The target is a DUF4406 domain-containing protein from Planctomycetota.

Target sequence: MRKRVYISGPLTSSGNVRENLEAAMGAARALIEAGFAPFCPHLTYHVDPGEDIPHSTWMEIELPWVSVADGVLLLPGESVGADIECEHARQLGIPVFNSVADLVDHFTLKSAAA

Starting nanobody, numbered sequentially along the chain: QVQLQESGGGLVQAGGSLRLSCAASGTIRRIDVMGWYRQAPGKERELVAGIISGGATFYADSVKGRFTISRDNAKNTVYLQMNSLKPEDTAVYYCAVESRYGRDPSERGHYWGQGTQVTVSS

Here is the predicted structure of the unmutated complex.
């Protein structure tokens, strides 16, 4: 069964929304091609075009998904939301990675050593 | 534009307490996610505590049980109660807020305060 990877990073909090979406979708594609099961919460941007759902509600939705992930991929950029997600993951013993390469190496090496 | 004003920092003896405040003003429509960060000399800025508007709170392991984050929605203010302070807690403390919302990009984003110095002497 594919390892679950939560993609954490800025969407609207810093930088350009379009660039942030493109970075997250690119990371999701790279994870799919590497044999993982990514969760890309950035795509929820398209669920709420009127921007009526509060950020805190999105956090309440997203944090349970962090809790069931095998790993978190943290994308570059400033985000209080992403920092909270990463701290939540760390306290659950879920590893946080700053690159797809490091994430792949971690799970490949761990699997081979077993 | 969002402006954040931190206050409550200062010099305190180890074992003491301080309460930091972060008052938000300006064109704030929704401040749903707030955090306190700190940066000690020669270290990277780190999240200390976070709060979301539903009341859920998050703490770094190094401060859990000693620090409490809270908010007062009527005053548009976030607090950090720091108890049992240690010399290791010495840092500049920053308030950060972010909003996902607003049709205008100037109403969205990630905002920092100017910081308040906390110094804990042994």
């Amino acid at each position: 069964m594919r390892k679950r990877v939560y993609i954490s990073g800025p969407l609207t909090s810093s930088g350009n929304v379009r660039e942030n979406l493109e970075a997250a979708m690119g990371a999701a594609r790279a994870l799919i091609e590497a044999g993982f099961a990514p969760f890309c919460p950035h795509l929820t941007y398209h669920v709420d075009p009127g921007e009526d759902i509060p950020h805190s509600t999105w956090m309440e939705i997203e944090l349970p998904w962090v809790s069931v992930a095998d790993g978190v991929l943290l994308l570059p950029g400033e985000s209080v939301g992403a920092d909270i997600e990463c701290e939540h993951a760390r306290q659950l013993g879920i590893p946080v990675f700053n690159s797809v390469a490091d994430l792949v190496d971690h799970f490949t090496l761990k699997s081979a050593a077993a | 534009q969002v402006q954040l004003q931190e206050s409550g920092g200062g010099l305190v003896q180890a074992g003491g307490s301080l309460r930091l405040s972060c008052a938000a003003s300006g064109t704030i429509r929704r401040i749903d996610v707030m955090g306190w960060y700190r940066q000690a000399p020669g270290k990277e800025r780190e999240l200390v505590a976070g709060i979301i508007s539903g009341g859920a709170t998050f703490y770094a392991d190094s401060v859990k049980g000693r620090f409490t984050i809270s908010r007062d929605n009527a005053k548009n203010t976030v607090y950090l109660q720091m108890n049992s302070l240690k010399p290791e807690d010495t840092a500049v403390y920053y308030c950060a807020v972010e909003s996902r919302y607003g049709r205008d990009p100037s109403e969205r984003g990630h905002y920092w305060g100017q910081g308040t110095q906390v110094t804990v002497s042994s």

Every structure and every effect on binding described here is predicted by computation rather than measured.

The first mutant, R30G, is predicted to be tolerated, with essentially no change. In CDR1, R30 only grazes the target's P54, and glycine has no lasting contact at all, while the binder's D32 picks up a hydrogen bond to target S56. The arginine seems to contribute little in this pose. The starting sequence remains the working design.

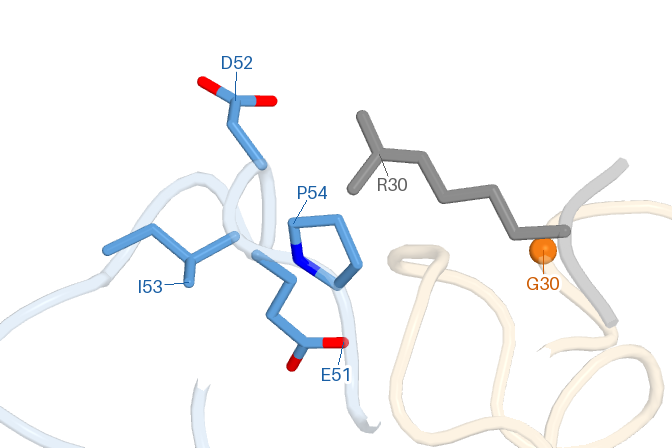
R30G beside target E51, D52, I53 and P54, with the old side chain in gray, the new one in orange and the target's residues in blue. In every panel, a dashed line is a polar contact in that particular model; the text follows the consensus of the predictions, so the two can differ.

I52R, in CDR2, gives a large predicted loss. The isoleucine rests against target M59, a pairing of two nonpolar side chains, and with arginine the complex can no longer be modelled reliably. A long, charged group is probably a poor partner for this hydrophobic spot. I52 stays.

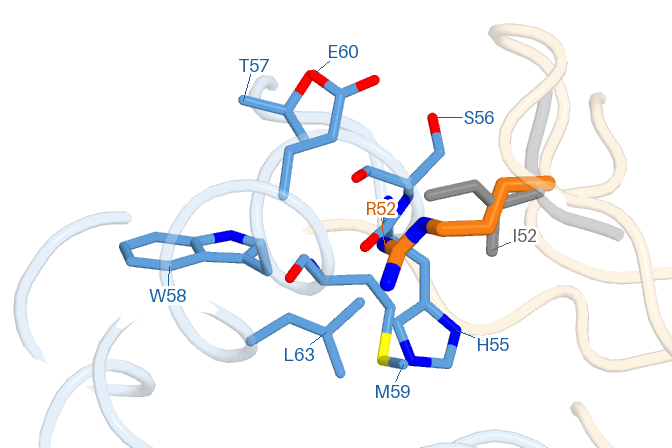
I52R laid onto the earlier design's pose, near target S56, M59, E60 and L63.

The next mutant combines G50Y, G54Y and F58H in CDR2, and the predicted effect is strongly negative. In the working design, G50 sits just within reach of target I84, G54 skims target S56 and E60, and F58 lies against target L63 and I84. The mutant has no dependable placement. The tyrosines may crowd the interface, and histidine offers a more polar ring to a nonpolar patch, but these effects cannot be separated. All three are dropped.

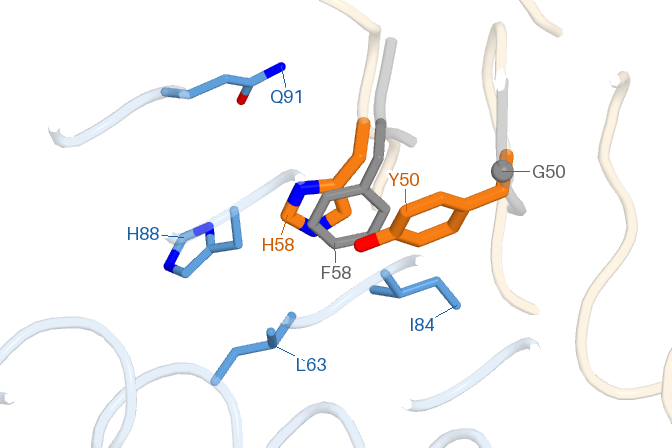
F58H and G50Y with target L63, I84, H88 and Q91.

G50Y together with the CDR3 swaps Y101H and G109Y is computed to be highly unfavorable. Before the change, Y101 leans on target E51 and P54, and G109 lightly brushes target T12 and S13. Afterward, the binding mode is uncertain. G50Y is shared with the previous mutant, which suggests limited room near target I84, though it is never tested alone. None of these swaps is kept.

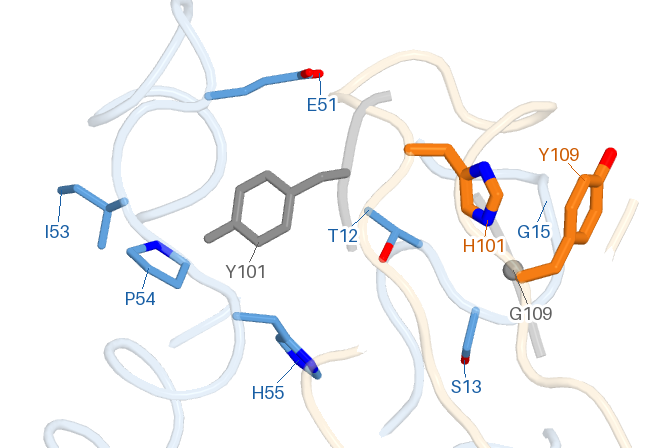
Y101H and G109Y among target T12, S13, E51 and P54.

For G102R, in CDR3, the predicted effect is neutral. Glycine hardly reaches target E51, whereas arginine lies along it and hydrogen-bonds to the backbone of target P49. Meanwhile the binder's Y101 loses its own contact with that glutamate, and framework Y37 comes away from target V80. The gains and losses may simply cancel, and the working design is unchanged.

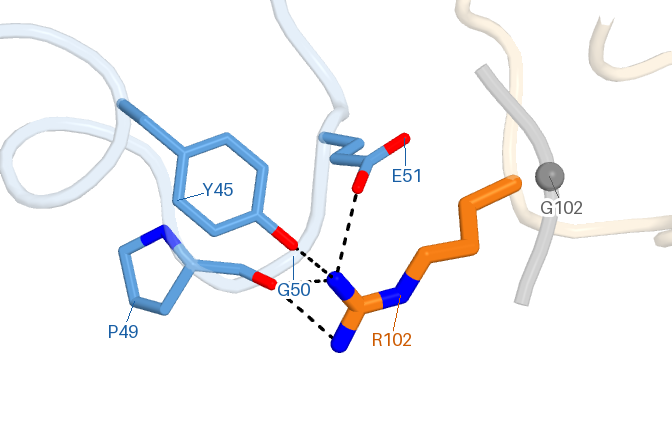
G102R next to target Y45, P49, G50 and E51.

E98I is predicted to weaken binding. This CDR3 glutamate nestles among target S13, H55, S79 and V80 and hydrogen-bonds to the backbone of target V80 and G81. With isoleucine, no trustworthy pose emerges. A carboxylate can accept hydrogen bonds from backbone NH groups and a hydrocarbon side chain cannot, so the swap likely removes a polar anchor. E98 is retained.

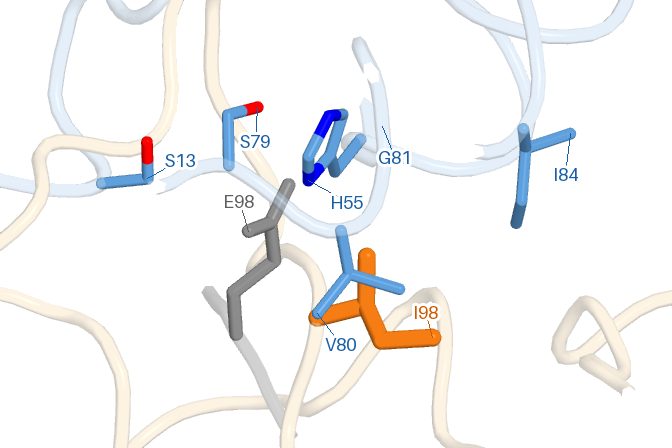
E98I laid onto the earlier design's pose, with target S13, H55, S79, V80 and G81.

A mutant carrying G35R in CDR1 with G50A and S53T in CDR2 is predicted to be severely damaging. The two glycines lie at the edge of contact with target V80 and I84, respectively, and S53 hydrogen-bonds to target S56. The mutant cannot be placed with confidence. Putting arginine beside a valine, where there was no side chain before, is a plausible cause, but either smaller swap could contribute. The set is discarded.

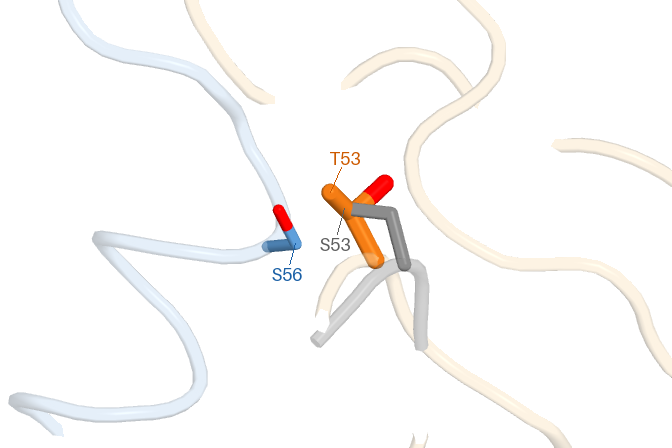
S53T beside target S56.

G54N makes no appreciable predicted difference. Where this CDR2 glycine only skims target S56 and E60, asparagine rests on E60 and hydrogen-bonds to it. An amide suits a carboxylate, but the bond may be worth little more than those both groups already make with water. The swap is not carried forward.

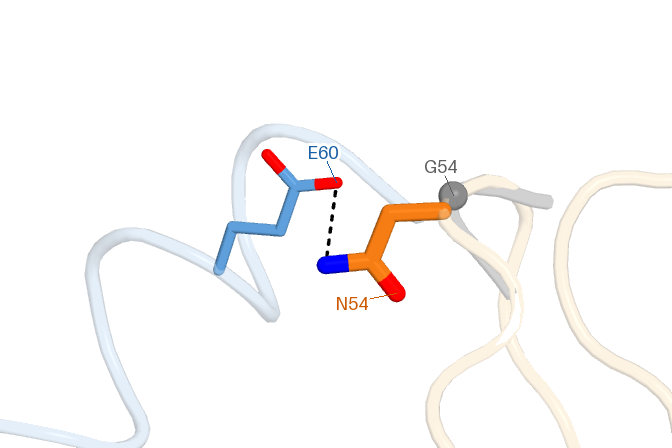
G54N beside target E60.

Pairing G102I with H110L, both in CDR3, yields a predicted gain. Position 102 trades a faint touch on target E51 for isoleucine contact with target T12. L110 keeps the histidine's contacts with target S13 and E78, but gives up those with S79 and V80 and the backbone hydrogen bond to S13.

Elsewhere in the binder, framework R45 forms a salt bridge with target E78, the S99 backbone bonds to target T12, and R30 bonds to the backbone of target E51, while R108 loses its salt bridge to that glutamate. The loop appears to settle differently, and neither swap can be credited alone. This mutant becomes the working design.

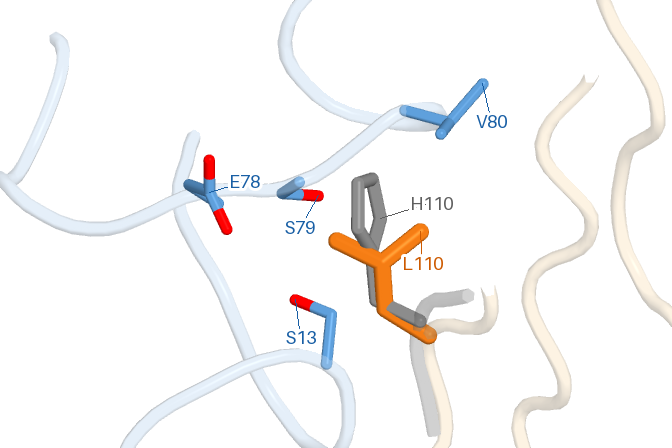
H110L with target S13, E78, S79 and V80.

I31T, S53L and R100F, one in each CDR, are together computed to be unfavorable. Position 31 stays clear of the target either way, and leucine at 53 forfeits the hydrogen bond to target S56. R100 lies against target L11 and W58, hydrogen-bonds to the side chain and backbone of target T44, and forms a salt bridge with target E62. Phenylalanine does none of this and lies instead along the target loop from E51 to P54.

Other contacts shift too: the binder's R108 regains its salt bridge with target E51, and S99 loses its bond to target T12. Losing the arginine's network is the likeliest cost, although it is not isolated. The working design stands.

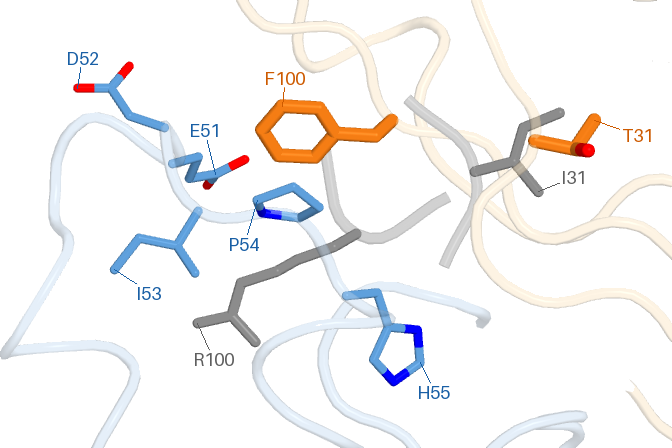
R100F and I31T, with the old binder laid onto the new pose, near target E51 through H55.

F58V is predicted to be tolerated, without a gain. The binder's phenylalanine now spans target L63, I84 and H88. Valine no longer reaches L63, but holds I84 and H88 and adds E87, while binder R30 and D32 lose contacts with target E51 and H55. A smaller nonpolar side chain apparently suffices here. F58 remains in place.

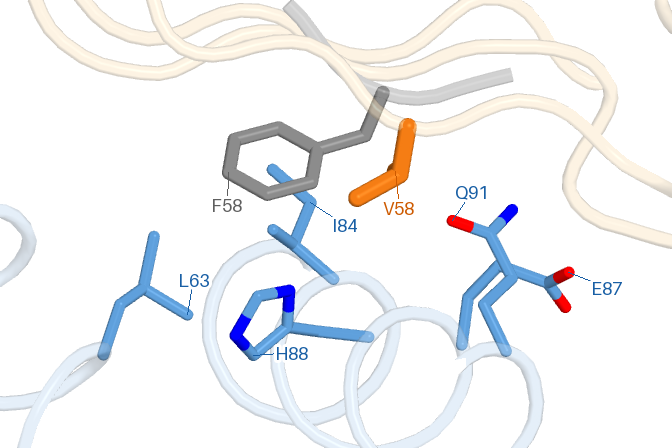
F58V against target L63, I84, E87 and H88.

With I51R in CDR2 and G109R in CDR3, predicted binding stays about level. I51 has no persistent contact, and its replacement only just reaches target I84. G109 makes a backbone hydrogen bond with target T12, and arginine also bonds to that residue's backbone while resting against it. The binder's S53 and R108 lose their contacts with target S56 and S14. Position 109 can evidently hold a large side chain, at least in this pairing, but neither swap is adopted.

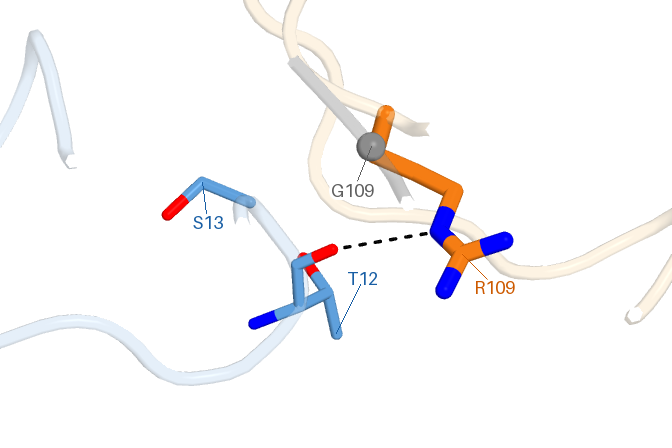
G109R beside target T12 and S13.

Combining I52P, E98D and G109P produces a large predicted loss. The original residues supply the nonpolar contact with target M59, the hydrogen bonds to the backbone of target V80 and G81, and the backbone bond with target T12. No reliable complex is found for the mutant. Aspartate keeps the charge but may be too short, and proline restricts the backbone and lacks an NH donor. Any of the three could be responsible, and all are set aside.

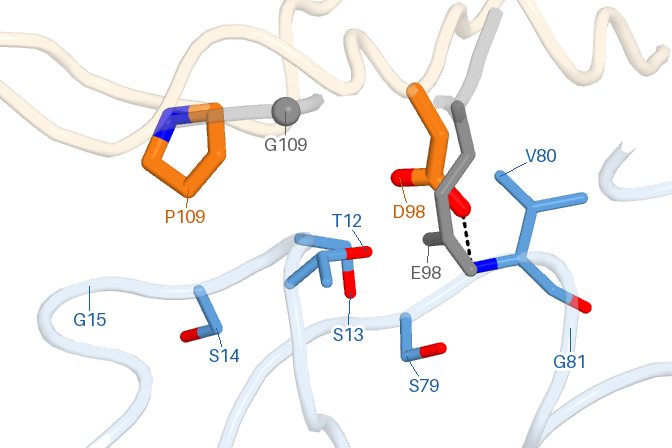
E98D and G109P with target T12, S13, S79, V80 and G81.

R30N in CDR1 with S99N and S106G in CDR3 is predicted to be advantageous. By now R30 bonds to the backbone of target E51 and I53 and touches D52 and P54, all of which asparagine gives up. N99 preserves the backbone bond to target T12, and position 106 is out of contact before and after.

The new interactions come from unchanged binder residues: R103 forms a salt bridge with target E51, and Y101 meets target Y45 while releasing the backbone of target I53. A rearrangement of CDR3 may explain the gain, though it cannot be traced to one swap. All three enter the working design.

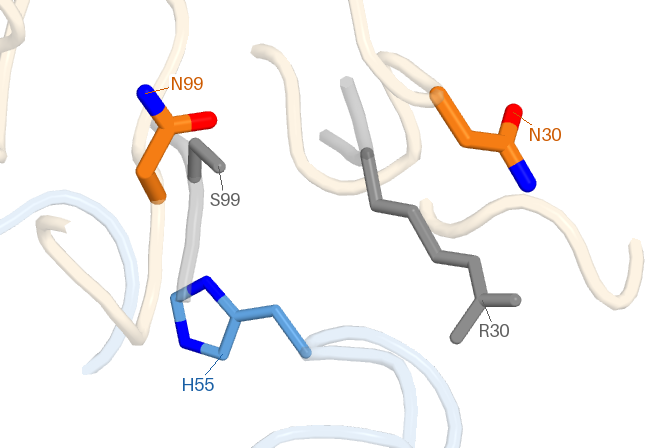
R30N and S99N near target H55, with the old binder laid onto the new pose.

G54Q is predicted to strengthen binding. The glycine grazes target E60, yet glutamine makes no sustained contact with the target. The one addition is a hydrogen bond some way off, between binder E98 and target H55. Local contacts do not explain the result, especially since asparagine earlier bonded to E60 without a predicted benefit. Q54 joins the working design.

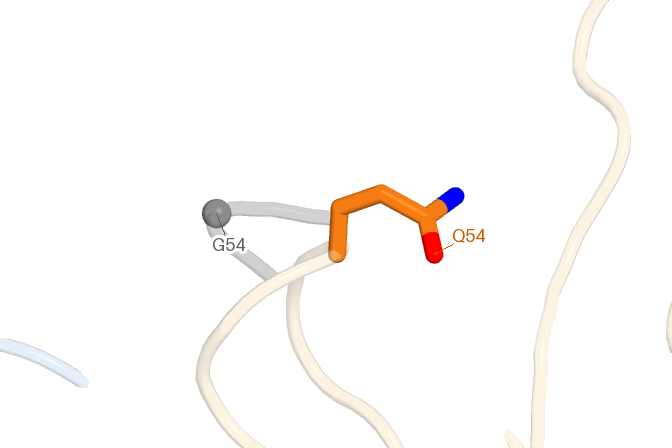
G54Q, with the old binder laid onto the new pose and no target residue close enough to be drawn.

For F58K, the predicted effect is negative. Lysine keeps the contacts with target I84 and H88 and adds a hydrogen bond to H88, but leaves L63. Binder D32 and V33 gain contacts with target H55 and V80, while R100 and Y101 lose theirs with target L11 and D48. Since valine also left L63 and was tolerated, the likelier problem is a charge on a largely nonpolar patch. The swap is rejected.

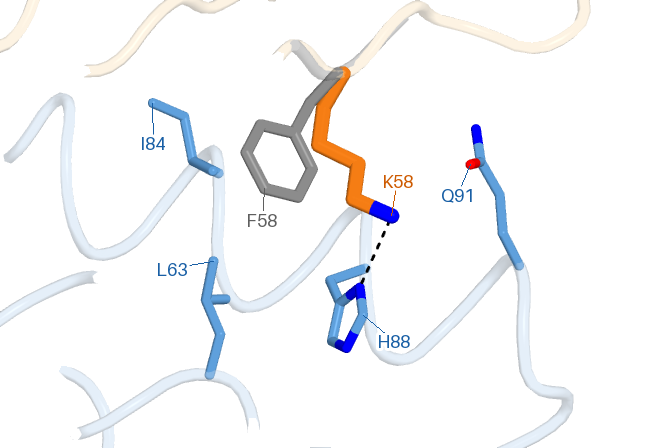
F58K against target L63, I84, H88 and Q91.

F58T also comes out as a predicted loss. Of the phenylalanine's target partners, L63, I84 and H88, threonine retains only I84. It resembles valine in shape but has a hydroxyl in place of a methyl, which suggests that nonpolar character matters more than size here, although valine was tested in an earlier working design. F58 is kept.

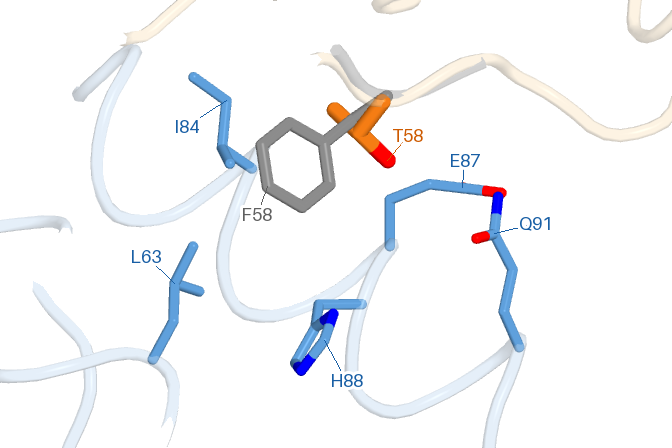
F58T against target L63, I84, E87 and H88.

The best design overall carries R30N, G54Q, S99N, G102I, S106G and H110L. It shows a large predicted gain over the start, and its interface is modelled with confidence.

Final sequence: QVQLQESGGGLVQAGGSLRLSCAASGTIRNIDVMGWYRQAPGKERELVAGIISQGATFYADSVKGRFTISRDNAKNTVYLQMNSLKPEDTAVYYCAVENRYIRDPGERGLYWGQGTQVTVSS

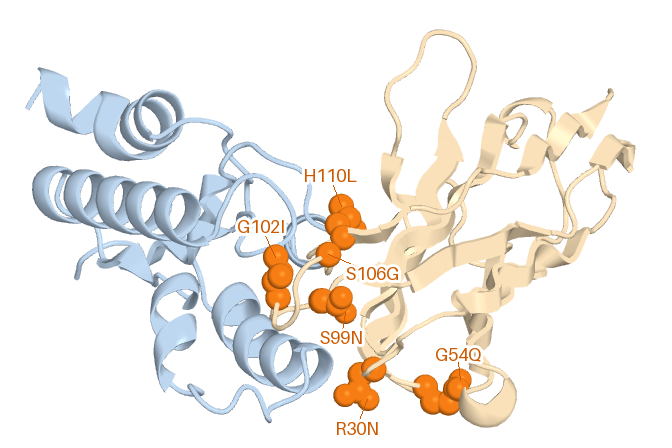
The whole final complex, with the target in pale blue, the binder in pale orange and the side chains that differ from the start as orange spheres.

For this target, the predictions favor a CDR3 anchored by two charged residues. Glutamate at 98 bonds to target H55, S79 and the backbone of V80 and G81. Arginine at 100, never swapped alone, reaches target T44 and E62 while lying against L11, H55 and W58. Around them, binder Y101 bonds to target D48 and W58, R103 pairs with target E51, and the nonpolar I102 and L110 cover target T12, S13 and E78.

In CDR2, the predictions favor hydrophobic side chains: isoleucine at 52 against target M59, and phenylalanine or valine at 58 over target I84 and H88. Glutamine is favored at 54 for reasons that remain unclear. Binder D32 bonds to target S56, and the framework takes part as well, with Y37 and L47 on target D83, R45 paired with target E78, and K64 bonded to target Q91. Binder D61 sits close to the like-charged target E87, a possible weakness that is untested.

The predictions argue against arginine at 52, lysine or threonine at 58, and a hydrophobic replacement at 98. Side chains in place of G35 or G50, and prolines at 52 or 109, also call for caution, though they appear only in combined mutants. An added hydrogen bond does not by itself bring a predicted gain.